Target, cytochrome b562 from Pasteurellaceae: MTTLKSLFVASLLVASTSVLANPVSTAMKQMNSQLSTLTNAADSAAFEQSADAFLTASKSAQRNKPKDLNDAEYQDYQAGLQQVIDIVEQSKKLAAEGKLPEAKAALGQLDAIKKTYHKKYK
Starting binder, a nanobody (VHH): QVQLVESGGGSVQAGGSLRLSCAASGKTDLISAVGWFRQAPGKEREGVAALRTGSGSTYYADSVKGRFTVSLDNAKNTVYLQMNSLKPEDTALYYCAAILFFFPKPLSEELYAYWGQGTQVTVSA

Folding the sequences together gives this model.
């Protein structure tokens, strides 16, 4: 009686995309994910936790110079990210004060930054 | 959270035209630019055209200026790439991609957070 022992560890080799993760692209995806969580947060603690994750990602994006930008373009990129960071920090402060509706409303300032930058980079 | 689906690829004779579509869904309100990139066999992926969603400003690689036009239909969350006067050198897998928040250099691949799976364009001589 022959028994075939098949050791099948299906390690799903997710074809690890040996794609070196682009730190800017990775941070932008995380920022968008956390922004969705911020707008749907049920309480201030959840809001603050997502704000911290957003801020970690946005500061990471700010520190990583995209290869195709010259120094002046990079400085402007960093300034734009700083404006985003400042708004989310303001929103986090409001949530920490128990003002969740105001914290969510403050995120609306992100639209103004988008409009300002679109006009600047016509 | 953002999904991009390209369509409209196909085979065409040199001198012909194709229109590519990039339909966006999910949390699209923070998309600040949509770009088209292409990768020909054996070559690195390159930026082709881009559009800022707020201002409507457009950007083109030198190799496609005057032949390609990018446009946006806000109601459908769809960006189009009209490709005219196609050449065999335009043969590639075409991707659409999206930038969130900002905006510094619309043809810089590194800034693009979300990517479609691509649609093939083949231009025969």
């Amino acid at each position: 009686m022959t028994t075939l022992k098949s050791l099948f560890v299906a390690s799903l080799l997710v074809a690890s995309t040996s794609v070196l993760a682009n730190p800017v692209s990775t941070a932008m995806k995380q920022m968008n994910s956390q922004l969705s969580t911020l707008t749907n947060a049920a309480d201030s603690a959840a809001f603050e936790q997502s704000a911290d994750a957003f801020l970690t990602a946005s500061k990471s994006a700010q520190r990583n110079k995209p290869k195709d930008l010259n120094d002046a373009e990079y400085q402007d990129y960093q300034a734009g990210l700083q404006q985003v960071i400042d708004i989310v920090e303001q929103s986090k402060k409001l949530a920490a004060e128990g003002k969740l509706p105001e914290a969510k409303a403050a995120l609306g300032q992100l639209d103004a930054i988008k409009k300002t930058y679109h006009k600047k980079y016509k | 959270q953002v999904q991009l689906v390209e369509s409209g690829g196909g085979s065409v004779q040199a001198g012909g035209s194709l229109r590519l579509s990039c339909a966006a869904s999910g949390k699209t309100d923070l998309i600040s630019a949509v770009g088209w990139f292409r990768q020909a066999p054996g070559k690195e992926r390159e930026g082709v055209a881009a559009l800022r969603t707020g201002s409507g400003s457009t950007y083109y690689a030198d190799s496609v200026k005057g032949r390609f036009t990018v446009s946006l239909d806000n109601a459908k969350n769809t960006v189009y790439l009209q490709m005219n006067s196609l050449k065999p050198e335009d043969t590639a897998l075409y991707y659409c991609a999206a930038i969130l928040f900002f905006f510094p250099k619309p043809l810089s691949e590194e800034l693009y957070a979300y990517w479609g799976q691509g649609t093939q364009v083949t231009v025969s001589a």

Residues are numbered sequentially along each chain as shown, not by an antibody scheme. The site lies mostly on the target's helices, with some loop residues at its edge. Its middle is greasy, with Met31, Leu35, Phe54, Tyr77 and Leu81. Around this lie polar Asn22 and Asn32, the basic or potentially basic Lys114, His118 and Lys122, and a loop running through Pro66, Lys67, Asp68 and Leu69. In the starting design, the binder's CDR3 covers the greasy middle and the loop, while CDR1 and CDR2 sit nearer Lys114, His118 and Tyr121.

Everything said here about structure or binding comes from computational prediction, not from measurement. Each trial edits the template, meaning the best design so far, and is compared with it.

Trial 1 makes the edits A33T/L100F. In the template, Ala33 in CDR1 has no lasting contact with the target, and Leu100 in CDR3 lies against the target's Asn32. Predicted binding is reduced, so the template stays. Phe100 still lies against Asn32 and Thr33 still touches nothing, but the neighbors change: the binder's Pro104 loses the target's Tyr77, and its Glu110 moves near Asp68. That pairing of two negative charges probably costs something, though the two edits cannot be separated.

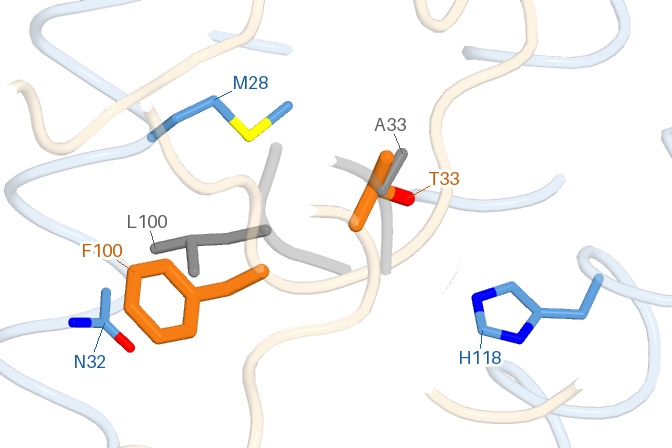
Close-up of A33T/L100F near the target's Met28, Asn32 and His118, with the old side chains in gray, the new ones in orange and the target's residues in blue. Here and below, any dashes link polar atoms that lie close in one sampled model; the discussion ignores those that don't recur across predictions.

Trial 2 tries F103W/K105D, both in CDR3. Phe103 makes slight contact with the target's Tyr117 and Tyr121. The side chain of Lys105 hydrogen-bonds to the backbone of Asp68 and rests on Asp68 and Leu69. The edits are strongly disfavored by the calculation, and the template is kept. The model gives no placement reliable enough to read new contacts from. A likely factor is that Asp105 puts a negative charge where the target already has Asp68.

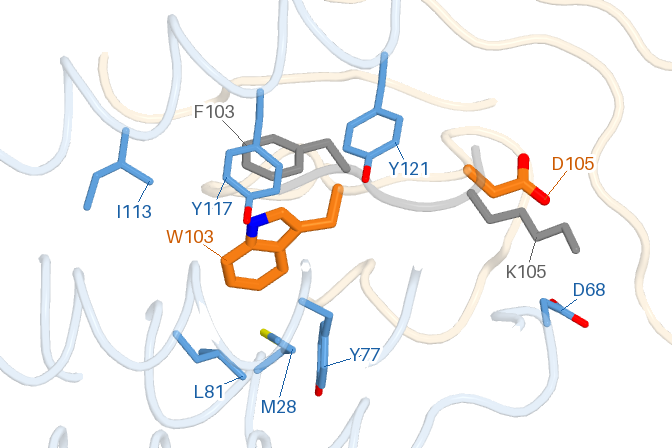
Close-up of F103W/K105D, with the target's Asp68, Tyr77, Leu81, Tyr117 and Tyr121 among the residues drawn.

Trial 3 combines S55D/F101W/K105R. Ser55 in CDR2 only grazes the target's His118. Phe101 in CDR3 sits among Met31, Leu35 and Phe54, and Lys105 holds the loop at Asp68 and Leu69. The combination is expected to reduce affinity, and the template does not change. Yet the new side chains look busy: Asp55 forms a salt bridge with the target's Lys122, Trp101 also reaches Met28 and Val84, and Arg105 keeps the hydrogen bond to Asp68's backbone while pairing with Glu73. Elsewhere, the binder's Pro104 loses Tyr77 and its Glu110 no longer rests on Asn22. The contacts alone do not settle why the balance is negative.

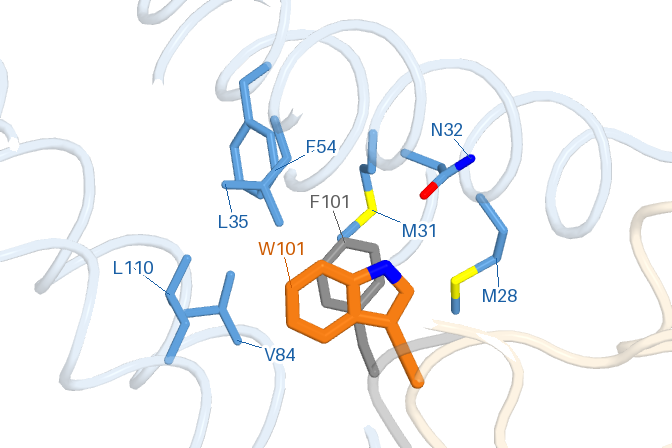
Close-up of F101W among the target's Met28, Met31, Asn32, Leu35, Phe54 and Val84.

Trial 4 tests L30M/S55H/F101K. Leu30 in CDR1 lies against the target's Leu35, Ser55 has its slight contact with His118, and Phe101 fills the greasy patch of Met31, Leu35 and Phe54. Computed binding goes down sharply, leaving the template as it was. No trustworthy pose comes back, so the new contacts are unknown. Lys101 is the likeliest problem, since a charged side chain suits a nonpolar patch poorly.

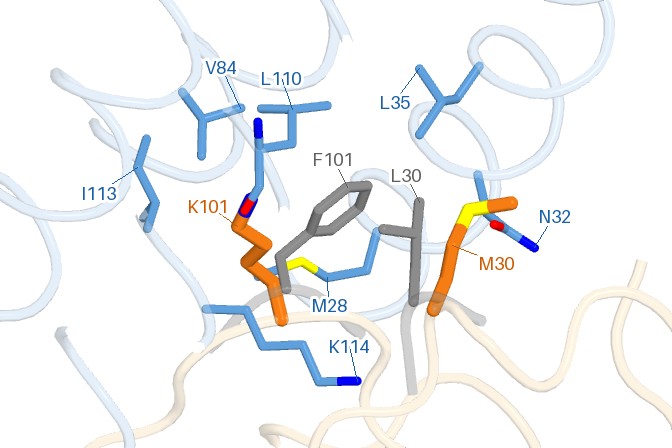
Close-up of L30M/F101K laid onto the earlier design's pose, near the target's Met28, Asn32, Leu35, Val84 and Lys114.

Trial 5 brings F101Y/E110R/A113N, all in CDR3. Phe101 is in the greasy patch. Glu110 hydrogen-bonds through its backbone to the target's Asn22 and through its side chain to the backbone of Lys67, and also rests on Asn22 and Pro66. Ala113 lightly touches Ser25, Met28 and Lys29. The predicted effect is strongly negative, and the template stands. The interface cannot be modelled with confidence, but Arg110 would bring a positive charge toward Lys67, which may contribute.

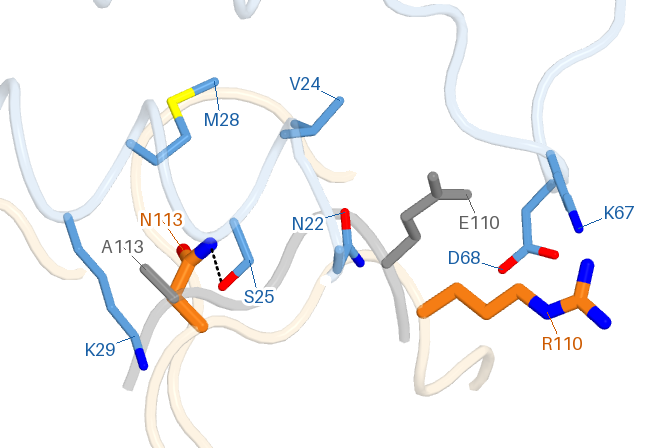
Close-up of E110R/A113N near the target's Asn22, Val24, Met28, Lys29, Lys67 and Asp68.

Trial 6 makes S32E/E110T/Y114Q. Ser32 in CDR1 has a backbone hydrogen bond to the target's His118. Glu110 is bonded to Asn22 and Lys67 as before, and Tyr114 in CDR3 lies against Lys29 and hydrogen-bonds to Asn32. Predicted binding is reduced, and the template is retained. Glu32 gains a hydrogen bond to His118 and contact with Lys114, but Thr110 gives up the bonds to Asn22 and Lys67 for one to Asp68, and Gln114 only brushes Asn32. The polar gain at 32 probably does not cover these losses.

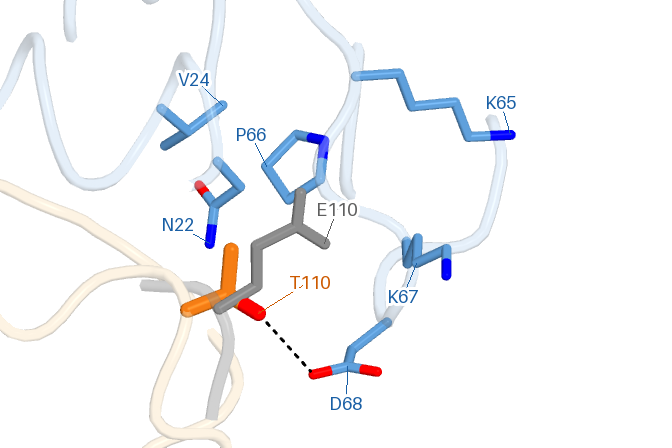
Close-up of E110T near the target's Asn22, Val24, Pro66, Lys67 and Asp68.

Trial 7 joins S32K/I99S/F102G. Ser32 has its backbone hydrogen bond to the target's His118, Ile99 in CDR3 has no lasting contact, and Phe102, also in CDR3, lies against Leu81. The set is favored by the calculation and becomes the new template. The binder shifts on the target. Lys32 forms a salt bridge with Asp111, Ser99 and Gly102 make only slight contacts with Asn32 and Tyr117, and the binder's Leu100 gains a backbone hydrogen bond to Asn32 and contact with Leu35. Some contacts are lost, including the binder's Asp29 to Lys114. The attraction between Lys32 and Asp111 plausibly helps, but the three edits are not tested apart.

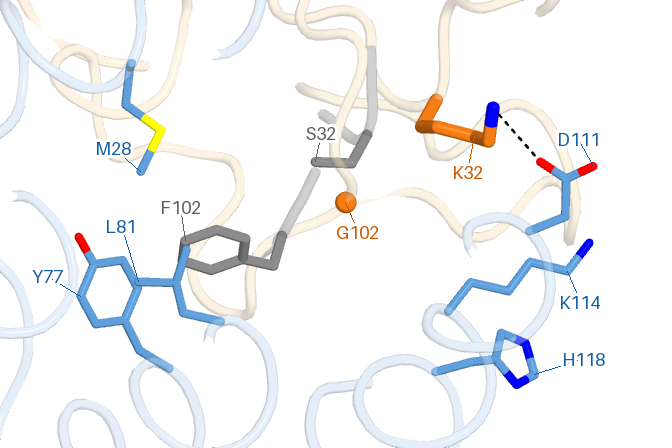
Close-up of S32K/F102G near the target's Met28, Tyr77, Leu81, Asp111, Lys114 and His118.

Trial 8 applies S57R/L100N to this template. Ser57 in CDR2 now hydrogen-bonds to the target's His118. Leu100 uses its backbone to bond to Asn32 and its side chain to rest on Asn32 and Leu35. Predicted binding is improved again, and both edits are carried forward. Asn100 keeps those contacts and adds side-chain hydrogen bonds to Asn32, including one to its backbone. Arg57 lies along Lys122 despite the like charge. The likeliest gain is at position 100, where a polar amide meets a polar target residue, though Arg57 may also matter.

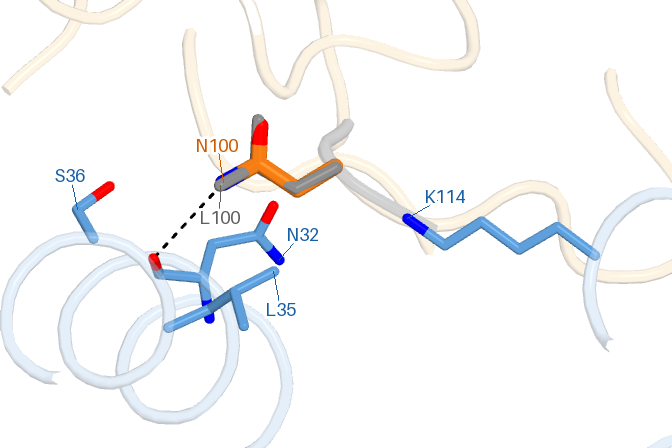
Close-up of L100N near the target's Asn32, Leu35, Ser36 and Lys114.

Trial 9 edits R57S/L111F. Arg57 lies along the target's Lys122, and Leu111 in CDR3 rests on Pro66. Computed binding drops by a large margin, and the template is kept. Phe111 touches more of the target than Leu111 did, adding Val24, Leu69 and Tyr77, while Ser57 touches nothing lasting. But the binder shifts, and its Lys32 loses the salt bridge with Asp111. The larger ring may force that shift, so its extra contact could come at the expense of the rest.

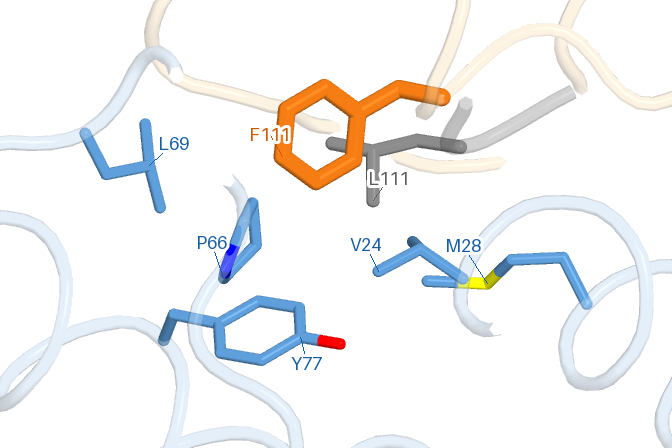
Close-up of L111F near the target's Val24, Met28, Pro66, Leu69 and Tyr77.

Trial 10 changes three CDR3 residues, G102R/K105S/E109R. Gly102 slightly touches the target's Tyr117, and Glu109 does the same with Lys67 and Asp68. Lys105 hydrogen-bonds to Asp68's backbone, rests on Asp68 and Leu69, and in this template also forms a salt bridge with Glu73. The edits are expected to reduce affinity greatly, so the template remains. The prediction settles on no dependable arrangement. Serine is short and uncharged, so losing the pairing with Glu73 is one probable cost.

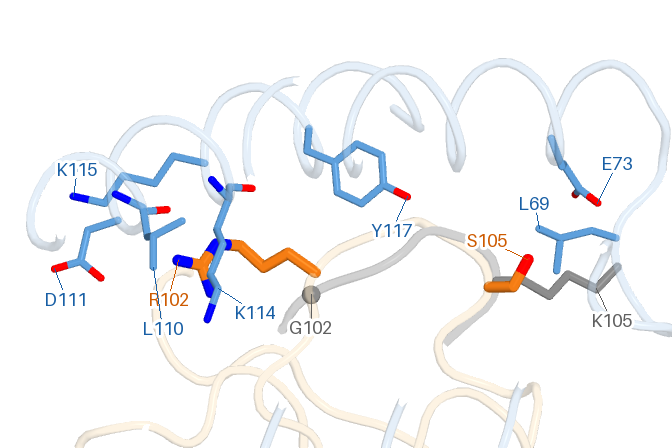
Close-up of G102R/K105S laid onto the earlier design's pose, near the target's Leu69, Glu73, Asp111, Lys114 and Tyr117.

Trial 11 tries F103M/A113G, again in CDR3. Phe103 now sits among the target's Met28, Tyr77, Leu81 and Tyr117, and Ala113 lies against Asn32. The pair is disfavored by the calculation, and the template holds. Met103 keeps no lasting contact, and Gly113 makes only slight ones. New hydrogen bonds from the binder's Gln1 and Arg57 do not compensate. Losing the aromatic ring from a greasy, partly aromatic pocket is a reasonable explanation.

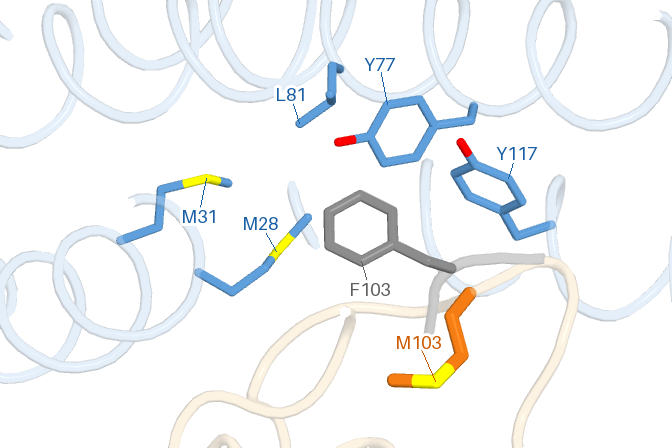
Close-up of F103M near the target's Met28, Met31, Tyr77, Leu81 and Tyr117.

Trial 12 makes Y59W/S108N. Tyr59 in CDR2 has no lasting contact with the target in this template, and Ser108 in CDR3 touches Asp68 and Leu69 slightly. The predicted effect is strongly negative, and the template is unchanged. No usable pose results, and the modest old contacts do not explain so large a drop.

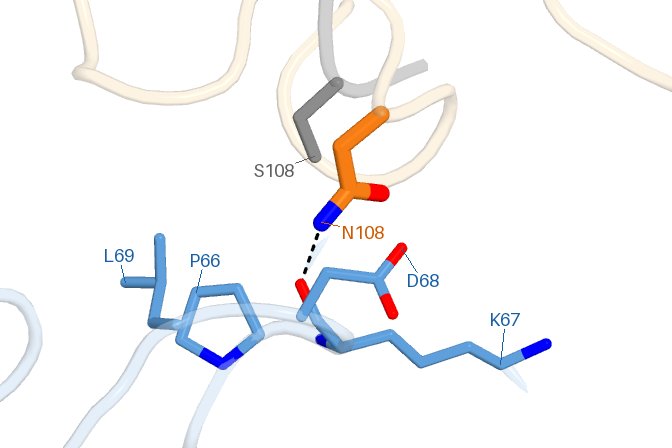
Close-up of S108N near the target's Pro66, Lys67, Asp68 and Leu69.

Trial 13 pairs K27T/A113H. Lys27 in CDR1 lightly touches the target's Ser36, Thr39 and Asn40, and Ala113 lies against Asn32. Predicted binding is much reduced, and the template stays in place. Where the new side chains settle is uncertain. Histidine is far bulkier than alanine, so crowding beside Asn32 is a possible cause.

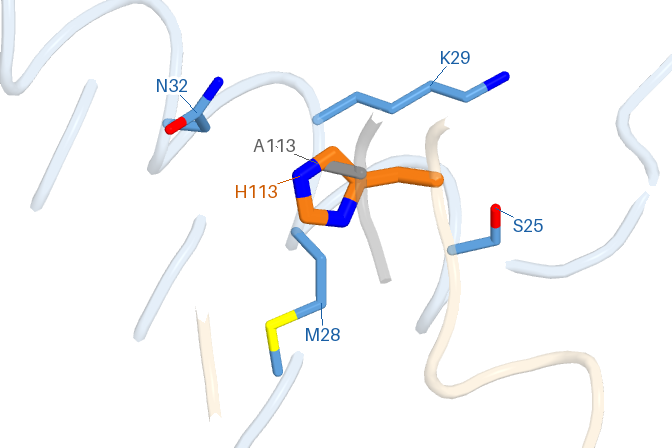
Close-up of A113H near the target's Ser25, Met28, Lys29 and Asn32.

Trial 14 takes F101M/G102S. Phe101 is surrounded by the target's Met31, Asn32, Leu35, Phe54 and Val84, while Gly102 just meets Tyr117. Computed binding goes down by a wide margin, and the template is not replaced. The model cannot place this variant reliably. Methionine is nonpolar too, but it lacks the flat ring that this pocket seems to suit.

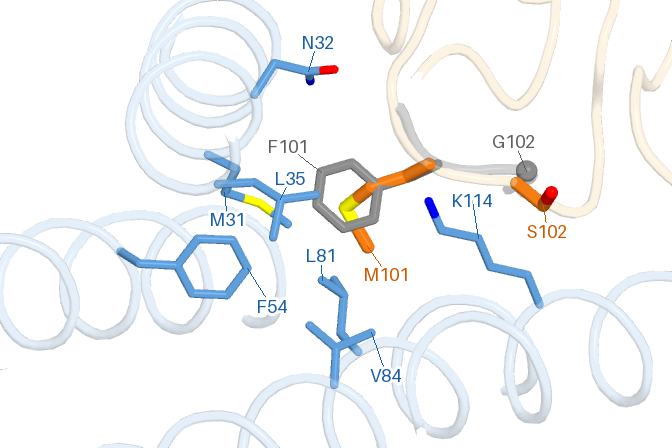
Close-up of F101M/G102S laid onto the earlier design's pose, near the target's Met31, Asn32, Leu35, Phe54, Leu81 and Val84.

Trial 15 combines S55R/G102L/Y112I. Ser55 grazes the target's His118, Gly102 grazes Tyr117, and Tyr112 in CDR3 has no lasting contact. The combination is strongly disfavored, and the template carries on. Leu102 does gain contact with Tyr117, but Arg55 and Ile112 gain nothing. Meanwhile, the binder's Asn100 and Tyr114 each lose a hydrogen bond to the backbone of Asn32. A bulkier residue at 102 may disturb the loop that carries them.

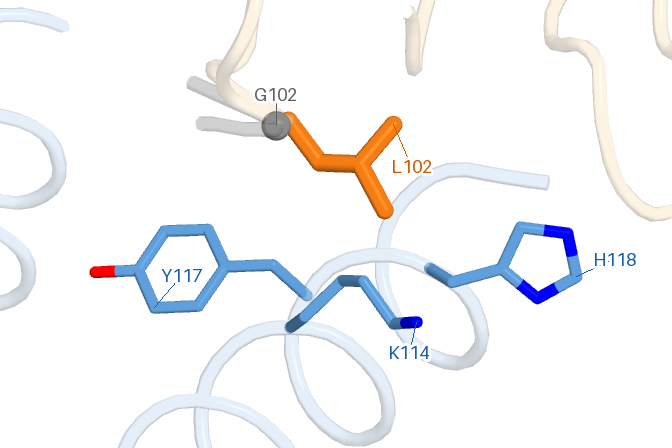
Close-up of G102L near the target's Lys114, Tyr117 and His118.

Trial 16 edits R57S/S99V/G102F. Arg57 lies along the target's Lys122, Ser99 slightly touches Asn32, and Gly102 slightly touches Tyr117. The edits are expected to reduce affinity by a large amount, and the template is again kept. No firm pose is available. Phe102 replaces the smallest residue with a large ring, so crowding is plausible, but the other two edits may share the blame.

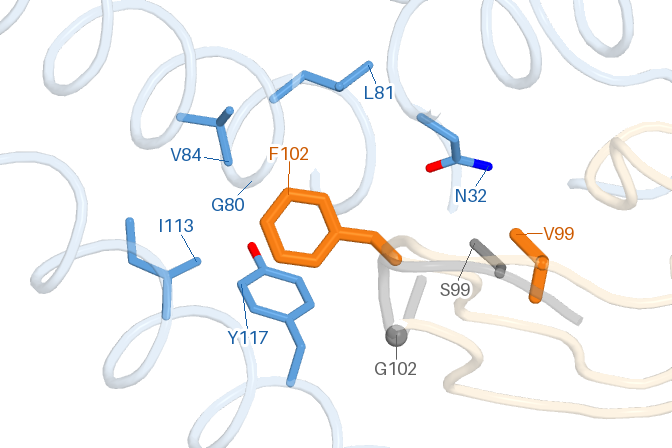
Close-up of G102F/S99V near the target's Asn32, Leu81, Val84 and Tyr117.

The overall best is the design from trial 8, which differs from the start by S32K/S57R/I99S/L100N/F102G and has far better predicted binding: QVQLVESGGGSVQAGGSLRLSCAASGKTDLIKAVGWFRQAPGKEREGVAALRTGSGRTYYADSVKGRFTVSLDNAKNTVYLQMNSLKPEDTALYYCAASNFGFPKPLSEELYAYWGQGTQVTVSA

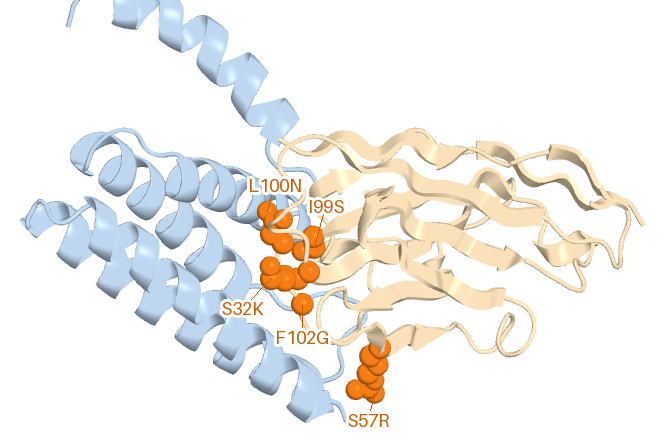
The whole final complex, with the target in pale blue, the binder in pale orange and the side chains that differ from the start as orange spheres.

The predictions favor a binder that fills the target's greasy middle with aromatic rings. Phe101 serves Met31, Leu35, Phe54 and Val84, and Phe103 serves Met28, Tyr77, Leu81 and Tyr117. Every replacement tried at either position scores worse, though always alongside other edits. Even tryptophan at 101, with more contacts, brings no gain.

Around that core, the predictions favor matched polarity and charge. Asn100 suits Asn32, and Lys32 suits Asp111, whereas Glu32 came with a loss. At 105, lysine serves both Asp68's backbone and Glu73. Aspartate and serine there came with large losses, and arginine, which keeps the charge, with a plain one. Glu110 is best kept for its bonds to Asn22 and Lys67. Arg57 belongs to the best design, and both returns to serine came with large drops, but its closeness to Lys122 leaves its benefit unexplained.

Small residues look right where the loop runs close: glycine at 102 in the shifted pose, and alanine at 113. Larger side chains there are best avoided, as is phenylalanine at 111, although shared edits leave each of these lessons tentative. More contact at one position is no gain if it shifts the binder off its other anchors.